Editing an antibody Fv against a DUF2958 domain-containing protein

The target was a DUF2958 domain-containing protein, or possibly one domain of it: MIEIQRERRGYDFVPTEATEWAKLYSTENVKAGEKLLVAHYFIGGMDWYVAEIDVEASLAFGYAMLRQGGDEWGYFSLDELEKIAVHPIAVVERDLYWTPKPAREVLPPEAWDWGE

The starting Fv was: VH: DVQLQESGPSLVKPSQTLSLTCSVTGDFFQFYSKSWIRKFPGNRLEYMGYVDGLGKTRYNPSLKSRISITRDTSKNQYYLDLNSVTTEDTATYYCANRNSYYWGQGTLVTVSA VL: DIVLTQSPATLSVTPGNSVSLSCRASQSVSNRLHWYQQKSHESPRLLIKYASRLLSGIPSRFSGSGSGTDFTLSINSVETEDFGMYFCQQTYSRSYTFGGGTKLEIK

Predicted structure:
Amino acid sequence: MIEIQRERRGYDFVPTEATEWAKLYSTENVKAGEKLLVAHYFIGGMDWYVAEIDVEASLAFGYAMLRQGGDEWGYFSLDELEKIAVHPIAVVERDLYWTPKPAREVLPPEAWDWGE
Amino acid sequence: DVQLQESGPSLVKPSQTLSLTCSVTGDFFQFYSKSWIRKFPGNRLEYMGYVDGLGKTRYNPSLKSRISITRDTSKNQYYLDLNSVTTEDTATYYCANRNSYYWGQGTLVTVSA
Amino acid sequence: DIVLTQSPATLSVTPGNSVSLSCRASQSVSNRLHWYQQKSHESPRLLIKYASRLLSGIPSRFSGSGSGTDFTLSINSVETEDFGMYFCQQTYSRSYTFGGGTKLEIK
């Protein structure tokens, strides 16, 4: 991934430990509420939670909380998230204090039984 | 903010293919799965199907032989093709995200000879 | 397919009064039942997910209840802006289905 906002953030947008995170499609047999959320990205009250990643493709599967009821599980590009900038100075940040945890500990009940 | 806009013909002849486009604007909407829903005269709603961010589709079984939902990520658009239409396919067609929170304004398609 | 039967088909109410709208499923849908509002010349708007979970920005006079086969949308003290169509939807089965709708109109 080529980072445009790297100097602005001062940390890696996709950390080196991402190579140890669950791969895309690897949690298909895990109930949505039990999926491990390994990363959290945010900007201005919007949140993206990562459950699975393809580091080479910069593609994640997780839960996007864009508010106004538009929250859903899905696939999203970490490369596209990295490039988001909202004037005057905001960029999407990776939550550096995030510890991996089950989706049910963070996400609302509507997210726990997705997929069926 | 995210906006969806349906476009396409308002009149289609029986036996032809109905083809619609949904244009998506807003930096975040490309992250959501894209769906089509239609409303018949008499206010009956039907969920037609969706396509996800990897191009995988899921269709209403009653439409499975006639429906195709596709996307062009370079244009930020997705499409509905419904083959072999009849007058019973006359409806207002909506594009929406899979969880049906964001909707387009709808476009009426009349199937008539 | 799971059939959702909404009743009544039309409900006339004087603003300020309370109403309840019924949605009955042909088989259990657990709590996978959602409610939408559609006003004239507008697209549908999601009000309630999972039978009883009110979405952010929806007035608290709306509430939902039920599970399994019998579901109710309640509007406490109807306001003039509430008139329009109301639909239930189930997402329990692979074939998502909607109810036939209830028209809420001024008496």
């Amino acid at each position: 991934m080529i980072e445009i906002q790297r100097e602005r953030r001062g940390y890696d947008f996709v950390p080196t430990e991402a190579t140890e995170w669950a791969k895309l499609y690897s949690t298909e047999n895990v109930k949505a509420g039990e999926k491990l959320l390994v990363a959290h990205y945010f900007i201005g009250g919007m949140d993206w939670y990562v459950a699975e990643i393809d580091v080479e493709a910069s593609l994640a599967f997780g839960y996007a909380m864009l508010r106004q009821g538009g929250d859903e599980w899905g696939y999203f590009s970490l490369d596209e998230l990295e490039k988001i900038a909202v004037h005057p100075i905001a960029v999407v940040e990776r939550d550096l204090y995030w510890t991996p945890k089950p989706a049910r500990e963070v996400l609302p009940p509507e997210a726990w039984d997705w997929g069926e | 903010d995210v906006q969806l806009q349906e476009s396409g013909p308002s009149l289609v002849k029986p036996s032809q293919t109905l083809s619609l486009t949904c244009s998506v604007t807003g930096d975040f909407f490309q992250f959501y799965s894209k769906s089509w829903i239609r409303k018949f005269p008499g206010n009956r709603l039907e969920y037609m199907g969706y396509v996800d961010g990897l191009g995988k589709t899921r269709y209403n079984p009653s439409l499975k032989s006639r429906i195709s939902i596709t996307r062009d990520t370079s244009k930020n658009q997705y499409y509905l093709d419904l083959n072999s239409v009849t007058t019973e396919d006359t409806a207002t067609y909506y594009c929406a995200n899979r969880n049906s929170y964001y909707w387009g304004q709808g476009t009426l398609v009349t199937v008539s000879a | 397919d799971i059939v959702l039967t909404q009743s009544p088909a039309t409900l006339s109410v004087t603003p300020g009064n309370s109403v309840s709208l019924s949605c009955r499923a042909s088989q259990s849908v657990s709590n996978r039942l959602h409610w939408y509002q559609q006003k004239s010349h507008e697209s549908p708007r999601l009000l309630i997910k999972y039978a009883s979970r009110l979405l952010s920005g929806i007035p608290s006079r709306f509430s939902g209840s039920g599970s399994g086969t019998d579901f109710t949308l309640s509007i406490n003290s109807v306001e003039t802006e509430d008139f329009g169509m109301y639909f239930c939807q189930q997402t329990y089965s692979r074939s998502y289905t909607f109810g036939g709708g209830t028209k809420l109109e001024i008496k």

All structures and changes in binding described here were computed, and none was measured.

1. The first variant combined H:K56Y and H:N99D (H: and L: mark the binder's heavy and light chains, each numbered sequentially). H:Lys56 had rested against target Tyr25, and H:Asn99 had grazed the target's Gly69 to Glu72 stretch. The pair was predicted to bind worse than the starting design, which remained the incumbent. No reliable pose emerged to show which edit was responsible.

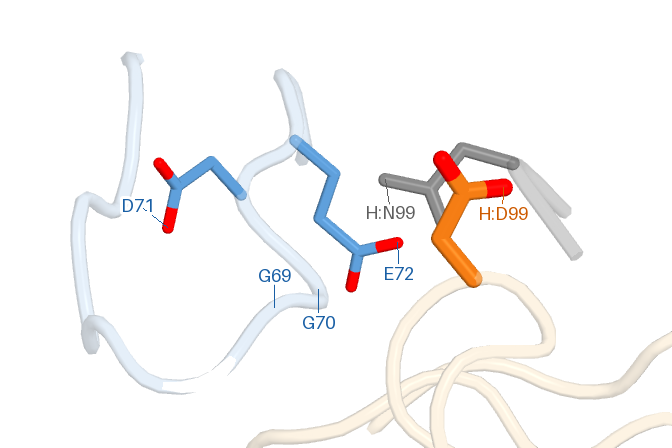
H:N99D is shown by target Gly69 to Glu72, with the old side chain gray, the new one orange and target residues blue. Here and below, any dashes link polar atoms that lie close in one sampled model; a bond that most other predictions lack is treated as absent in the text.

2. L:R32Y replaced an arginine that had formed a salt bridge with target Asp113, and L:Y92V replaced a tyrosine that had brushed target Glu116. Together they were predicted to destabilize the complex. The new contacts were uncertain, but tyrosine cannot supply a positive charge, so losing the salt bridge was a plausible cost.

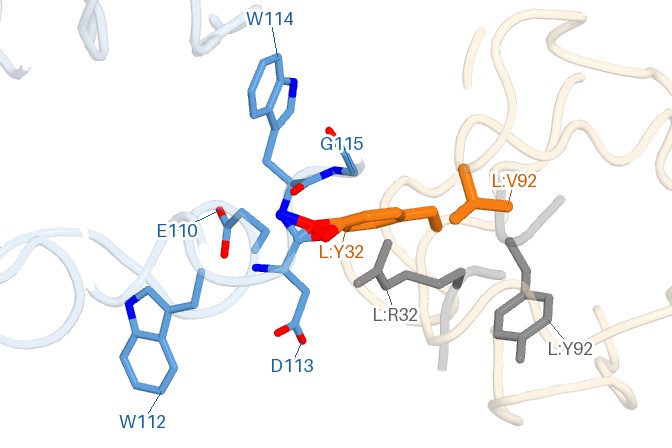
L:R32Y and L:Y92V are shown with target Glu110 and Trp112 to Gly115.

3. Next came H:N97K with H:Y101Q. H:Asn97 had only just reached target Glu72, whereas H:Tyr101 had lain along target Gln68 to Gly70 and hydrogen-bonded to the Gln68 backbone. The variant came out behind in the prediction. It could not be placed with confidence, though glutamine may have covered this glycine-rich loop less well than a flat ring.

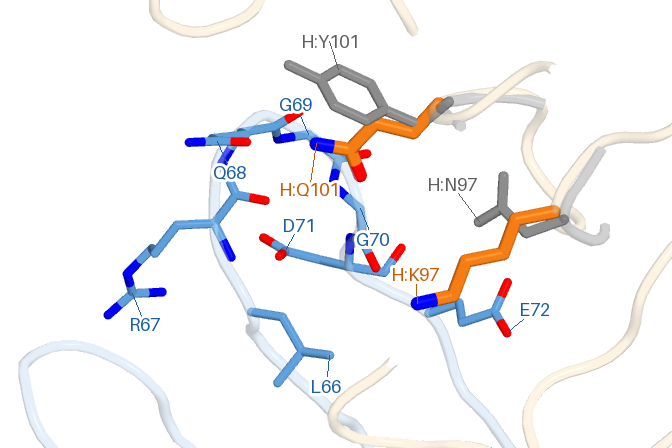
H:Y101Q and H:N97K are laid onto the earlier pose beside target Leu66 to Glu72.

4. H:F31Y added a hydroxyl to a ring that had touched target Phe76 and Glu80, while L:Y50F removed one from a ring against target Glu110. Predicted binding was essentially unchanged, and the incumbent stayed. There was no dependable pose, but keeping both rings may have preserved their packing.

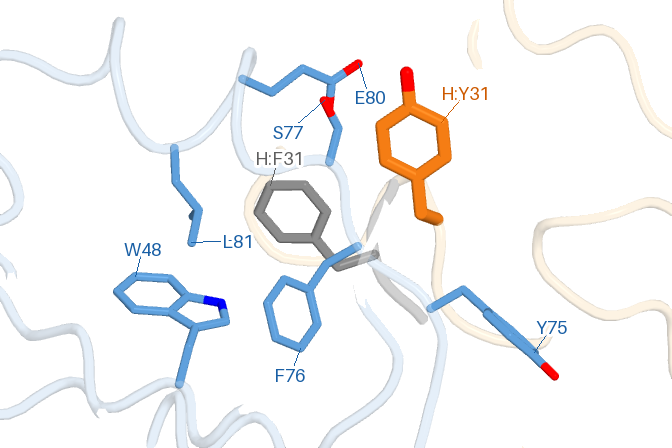
H:F31Y is laid onto the earlier pose near target Trp48, Phe76 and Glu80.

5. L:R32Y returned, now with L:S93N. L:Arg32 had paired with target Asp113, and L:Ser93 had made no lasting contact. These edits were predicted to diminish binding. The geometry was again unresolved. Because variant 2 shared L:R32Y, that edit was the likelier cause, although it was never tried alone.

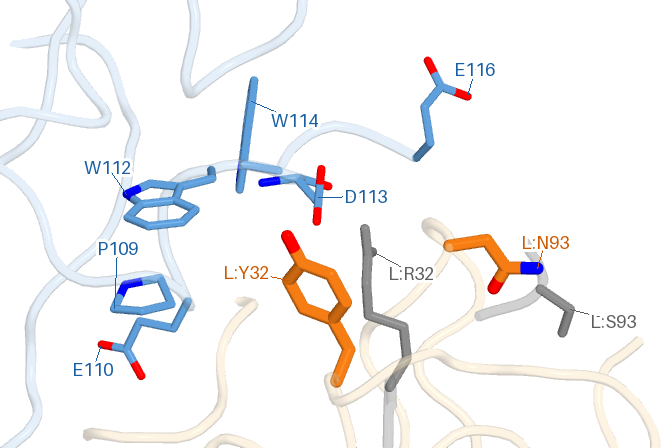
L:R32Y and L:S93N are laid onto the earlier pose near target Asp113, Trp114 and Glu116.

6. H:Y102G removed a side chain that had skimmed target Arg67, Gln68 and Gly70. The variant came out about level in the prediction and was not kept. Its pose was uncertain, but the result suggested that this ring contributed little in the starting design.

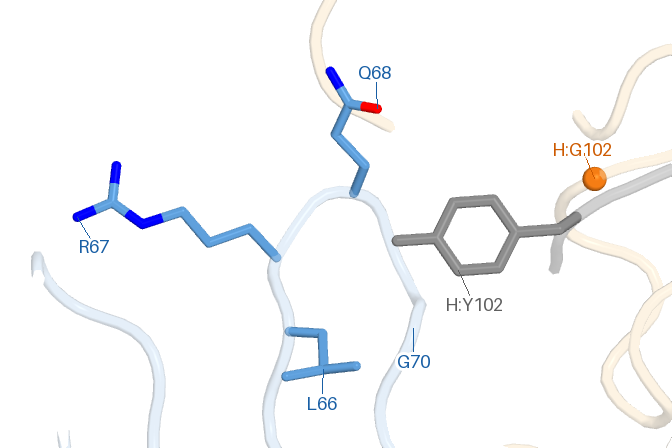
H:Y102G is shown beside target Leu66, Arg67, Gln68 and Gly70.

7. H:Y32R changed a tyrosine that had leaned on target Leu66. This single edit was predicted to boost binding greatly, and the variant became the incumbent. H:Arg32 kept the Leu66 contact and added a hydrogen bond to the backbone of target Gly69. Elsewhere, the H:Val2 backbone bonded to target Gln68, H:Gln30 met target Glu80, and H:Phe31 reached target Ile84. Arginine probably suited the site because its hydrocarbon stem could lie against leucine while its tip donated a hydrogen bond to the loop.

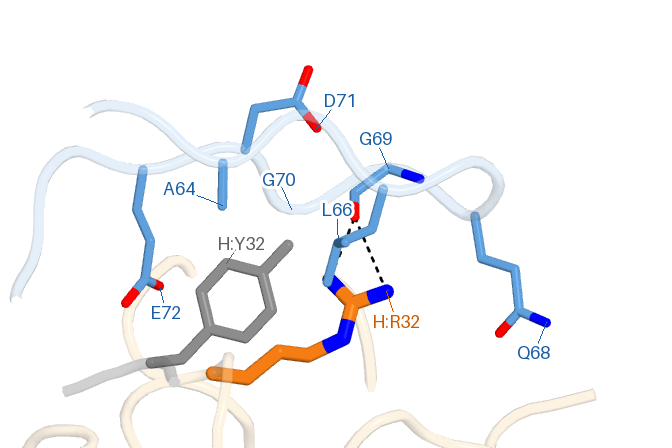
H:Y32R is shown with target Leu66 and Gln68 to Glu72.

8. H:R32N shortened the residue spanning target Leu66 and Gly69, and L:R53A trimmed one at the fringe of target Pro109 and Glu110. The variant was predicted to bind worse than the new incumbent. H:Asn32 hydrogen-bonded to target Glu72 instead, and the bonds from H:Ser33 to target Glu72 and from H:Val2 to target Gln68 disappeared. L:Ala53 still grazed target Glu110. Asparagine may have lacked the reach to replace H:Arg32.

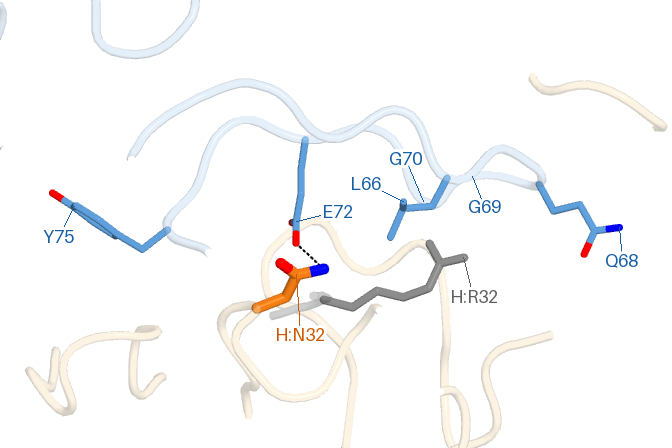
H:R32N is shown near target Leu66, Gly69 and Glu72.

9. H:N99G and H:Y102G removed side chains along the same target loop. In this incumbent, H:Asn99 had hydrogen-bonded to the backbone of target Gly70 and Asp71, and H:Tyr102 to that of target Gln68. The pair was predicted to destabilize the complex severely. No trustworthy pose was available, but lost bonds and a floppier CDR-H3 were plausible causes. The neutral result of variant 6 need not have applied, since H:Tyr102 had by now become more engaged.

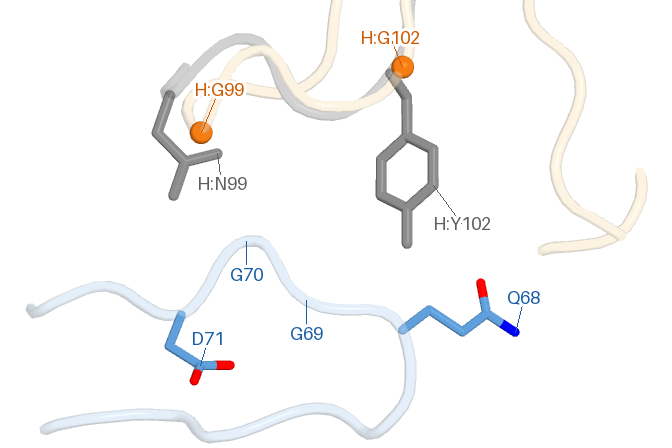
H:N99G and H:Y102G are laid onto the earlier pose by target Gln68 to Asp71.

10. H:F31L was paired with H:G53A. H:Phe31 had nestled among target Trp48, Phe76, Glu80, Leu81 and Ile84, and H:Gly53 had lightly touched target Tyr75. This variant came out far behind in the prediction. The binder shifted, leaving H:Leu31 without a stable partner, while H:Ala53 met target Leu59 and Tyr75. Leucine may have filled the largely hydrophobic patch poorly, or the added methyl may have displaced the binder.

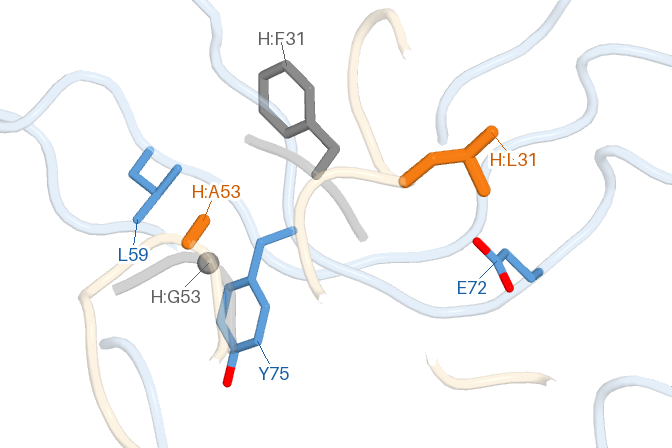
H:F31L and H:G53A are shown with target Leu59, Glu72 and Tyr75, the old binder laid onto the new pose.

11. L:R32W came with L:Y50H. L:Arg32 had contacted target Asp113 and Trp114, bonding to the Asp113 backbone, and L:Tyr50 had rested on target Glu110. Binding was predicted to diminish sharply. The variant's contacts could not be established, although tryptophan, like tyrosine earlier, may have been too bulky at L:32.

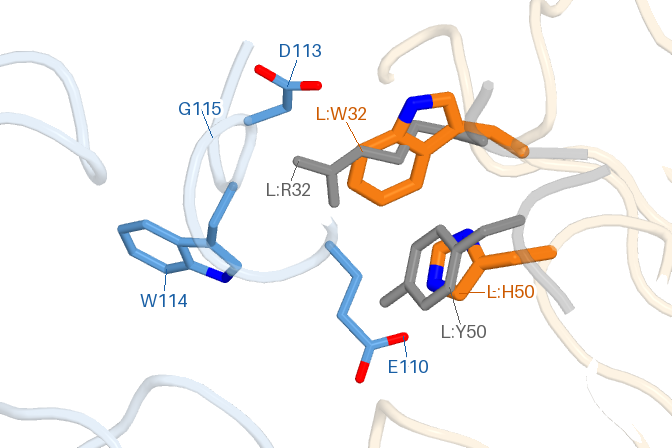
L:R32W and L:Y50H are shown with target Glu110, Asp113 and Trp114.

12. H:Y102R replaced the tyrosine that had packed against target Gln68 and bonded to its backbone. The variant was predicted to bind far worse. H:Arg102 found no lasting contact, and H:Arg32 traded its bond to target Gly69 for a salt bridge with target Glu72. H:Val2 also lost its bond to target Gln68, and H:Phe31 left target Phe76. The tyrosine had apparently helped hold its neighbours in register, which a new salt bridge did not make up for.

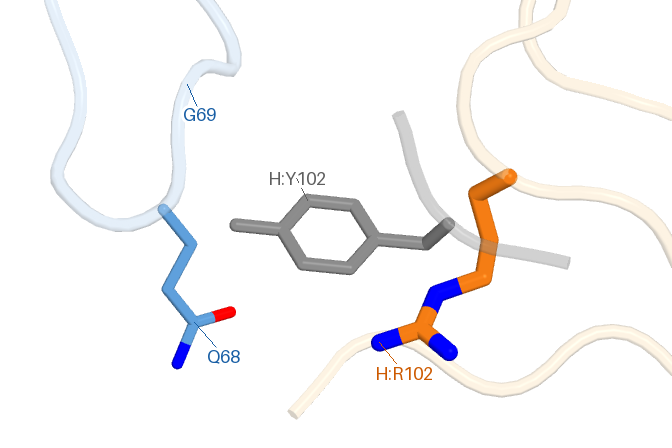
H:Y102R is shown beside target Gln68 and Gly69.

13. H:K56Y was now tried alone, at a lysine that had only brushed target Tyr25 in this incumbent. It was predicted to destabilize the complex strongly. No reliable pose emerged, and so faint an original contact did not explain so large an effect.

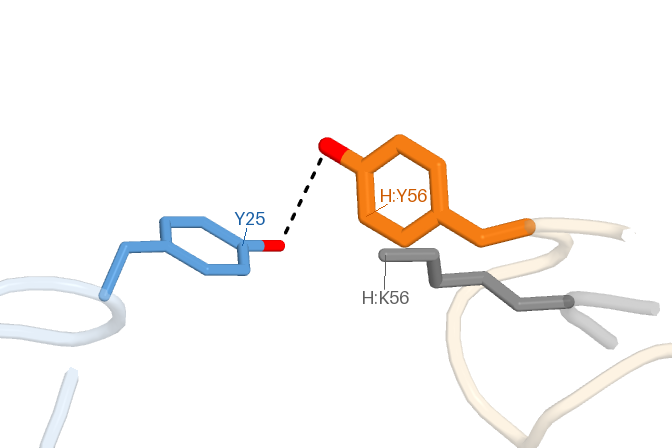
H:K56Y is shown next to target Tyr25.

14. H:L54I reshaped a side chain lying on target Leu59 and Tyr75, and L:Y50G deleted the ring against target Glu110. The variant came out ahead in the prediction, so both edits joined H:Y32R in the incumbent. H:Ile54 kept leucine's partners and added target Phe76. L:Gly50 made no steady contact, and L:Arg32 lost its bond to the target Asp113 backbone. Isoleucine's branching may have fitted the hydrophobic surface better, but neither edit could be credited separately.

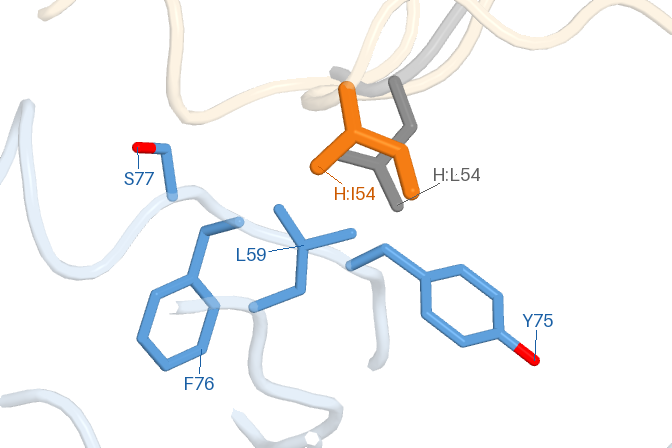
H:L54I is shown with target Leu59, Tyr75 and Phe76.

15. H:F31L reappeared alongside L:R32N. H:Phe31 had occupied the patch around target Trp48, Phe76 and Ile84, while L:Arg32 had only skirted target Asp113, Trp114 and Glu116. The edits were predicted to diminish binding greatly. In a shifted pose, H:Leu31 lay against target Ala64, Glu72, Gly74 and Phe76, and L:Asn32 against target Glu110. Despite fresh contacts elsewhere, H:Phe28 left target Met46 and Ile84, and H:Arg32 left target Leu66. Both variants carrying H:F31L had moved, suggesting that the ring anchored the binder.

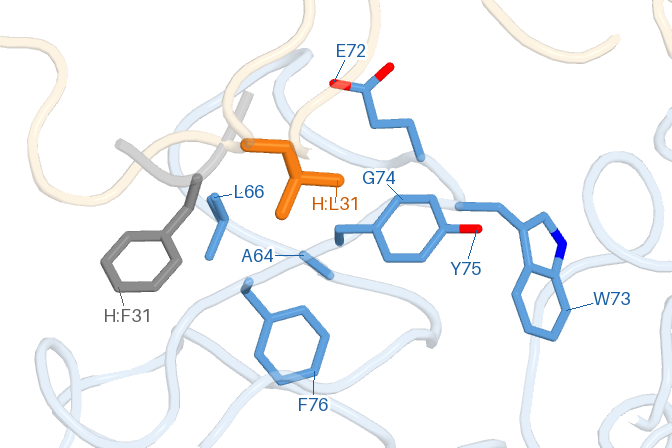
H:F31L is shown near target Ala64, Glu72, Gly74 and Phe76.

16. H:G53P was combined with H:N99M. H:Gly53 had grazed target Tyr75 and Phe76, and H:Asn99 had bonded to the backbone of target Gly70 and Asp71. The variant was predicted to bind worse. H:Pro53 made only glancing contacts, and H:Met99 turned to target Trp114. L:Arg32 regained its bond to target Asp113, but H:Arg32 lost one to target Gly70. Methionine's packing may not have repaid the lost hydrogen bonds, or proline may have strained CDR-H2.

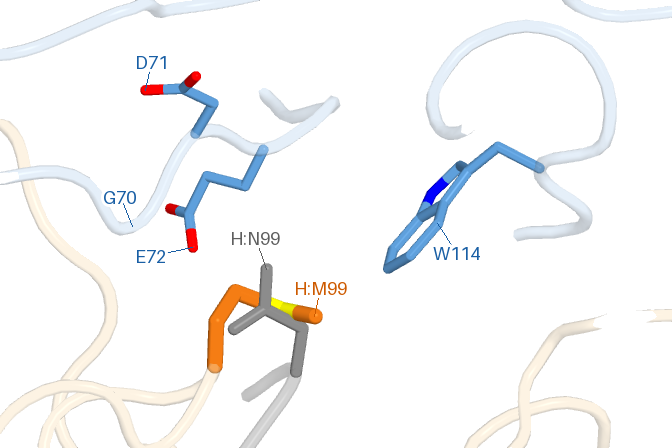
H:N99M is shown with target Gly70, Asp71 and Trp114.

17. H:N99R replaced the same asparagine at target Gly70 and Asp71, and L:R32H replaced the arginine loosely touching target Asp113, Trp114 and Glu116. The pair was predicted to stabilize the complex, and both edits entered the incumbent. H:Arg99 lay against target Trp114, bonded to its backbone and formed a salt bridge with target Glu116. L:His32 packed along target Asp113 to Gly115, bonding to the side chain and backbone of Asp113. H:Tyr101 and L:Lys49 also engaged target Glu110, and L:Tyr92 made a backbone bond with target Glu116. Together the edits probably secured the target's acidic tail, with arginine offering charge and hydrogen bonding that methionine lacked.

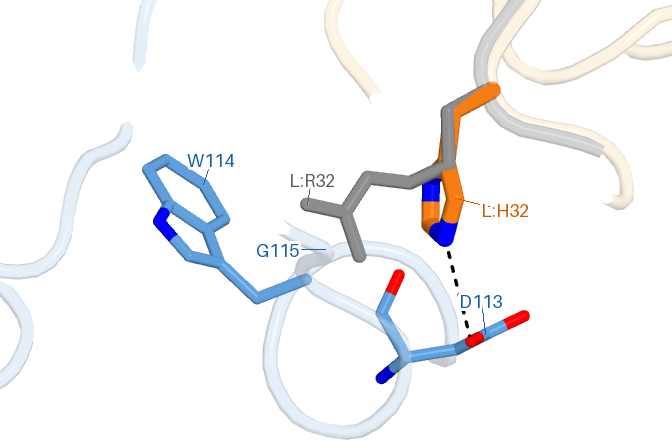
L:R32H is shown with target Asp113 to Gly115, the old binder laid onto the new pose.

18. H:G55S and L:G50Y, a return to the starting tyrosine, changed glycines that had made no persistent contact with the target. The variant came out far behind in the prediction. H:Ser55 gained no partner, and L:Tyr50 merely grazed target Trp114. Hydrogen bonds vanished between H:Arg99 and target Trp114, H:Tyr101 and target Glu110, and L:Asn31 and target Asp113. The restored ring may have crowded the newly engaged tail, though serine could also have distorted CDR-H2.

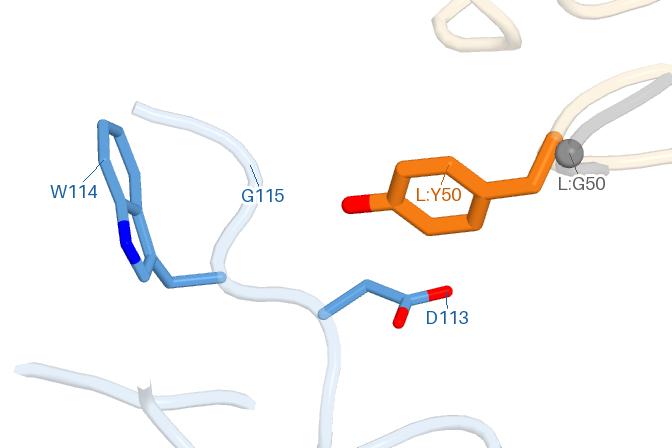
L:G50Y is shown with target Asp113 to Gly115, the old binder laid onto the new pose.

The best design was variant 17, carrying H:Y32R, H:L54I, H:N99R, L:R32H and L:Y50G. It was predicted to bind far better than the start, with a confidently modelled interface.

Its sequence was: VH: DVQLQESGPSLVKPSQTLSLTCSVTGDFFQFRSKSWIRKFPGNRLEYMGYVDGIGKTRYNPSLKSRISITRDTSKNQYYLDLNSVTTEDTATYYCANRRSYYWGQGTLVTVSA VL: DIVLTQSPATLSVTPGNSVSLSCRASQSVSNHLHWYQQKSHESPRLLIKGASRLLSGIPSRFSGSGSGTDFTLSINSVETEDFGMYFCQQTYSRSYTFGGGTKLEIK

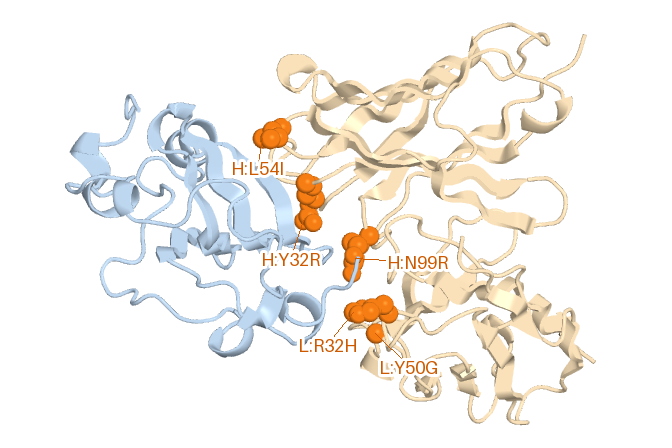
The final complex is shown with the target pale blue, the binder pale orange and side chains that differ from the start as orange spheres.

The predictions favored a binder that engaged three parts of this target. On the hydrophobic surface, they favored an aromatic ring at H:31 against target Trp48, Phe76, Leu81 and Ile84. It was flanked by H:Phe28 on target Met46 and Ile84, and by a branched aliphatic residue, H:Ile54, on target Leu59, Tyr75 and Phe76.

At the target's Leu66 to Gly70 loop, they favored a long side chain able to pack and to donate hydrogen bonds to the backbone. Arginine at H:32 did both and was the only gain traced to a single edit.

At the target's acidic tail, Glu110 to Glu116, they favored positive charge and hydrogen-bond donors: H:Arg99 and L:His32, supported by H:Arg58, H:Arg98 and L:Lys49, with glycine at L:50 probably leaving room.

The predictions argued against tyrosine at H:56 and arginine at H:102, even though neither position was a main contact in the final complex. Less directly, through paired edits, they disfavored leucine at H:31, asparagine at H:32, large aromatics at L:32, replacing H:Gly53 or H:Gly55, and stripping both H:99 and H:102 to glycine.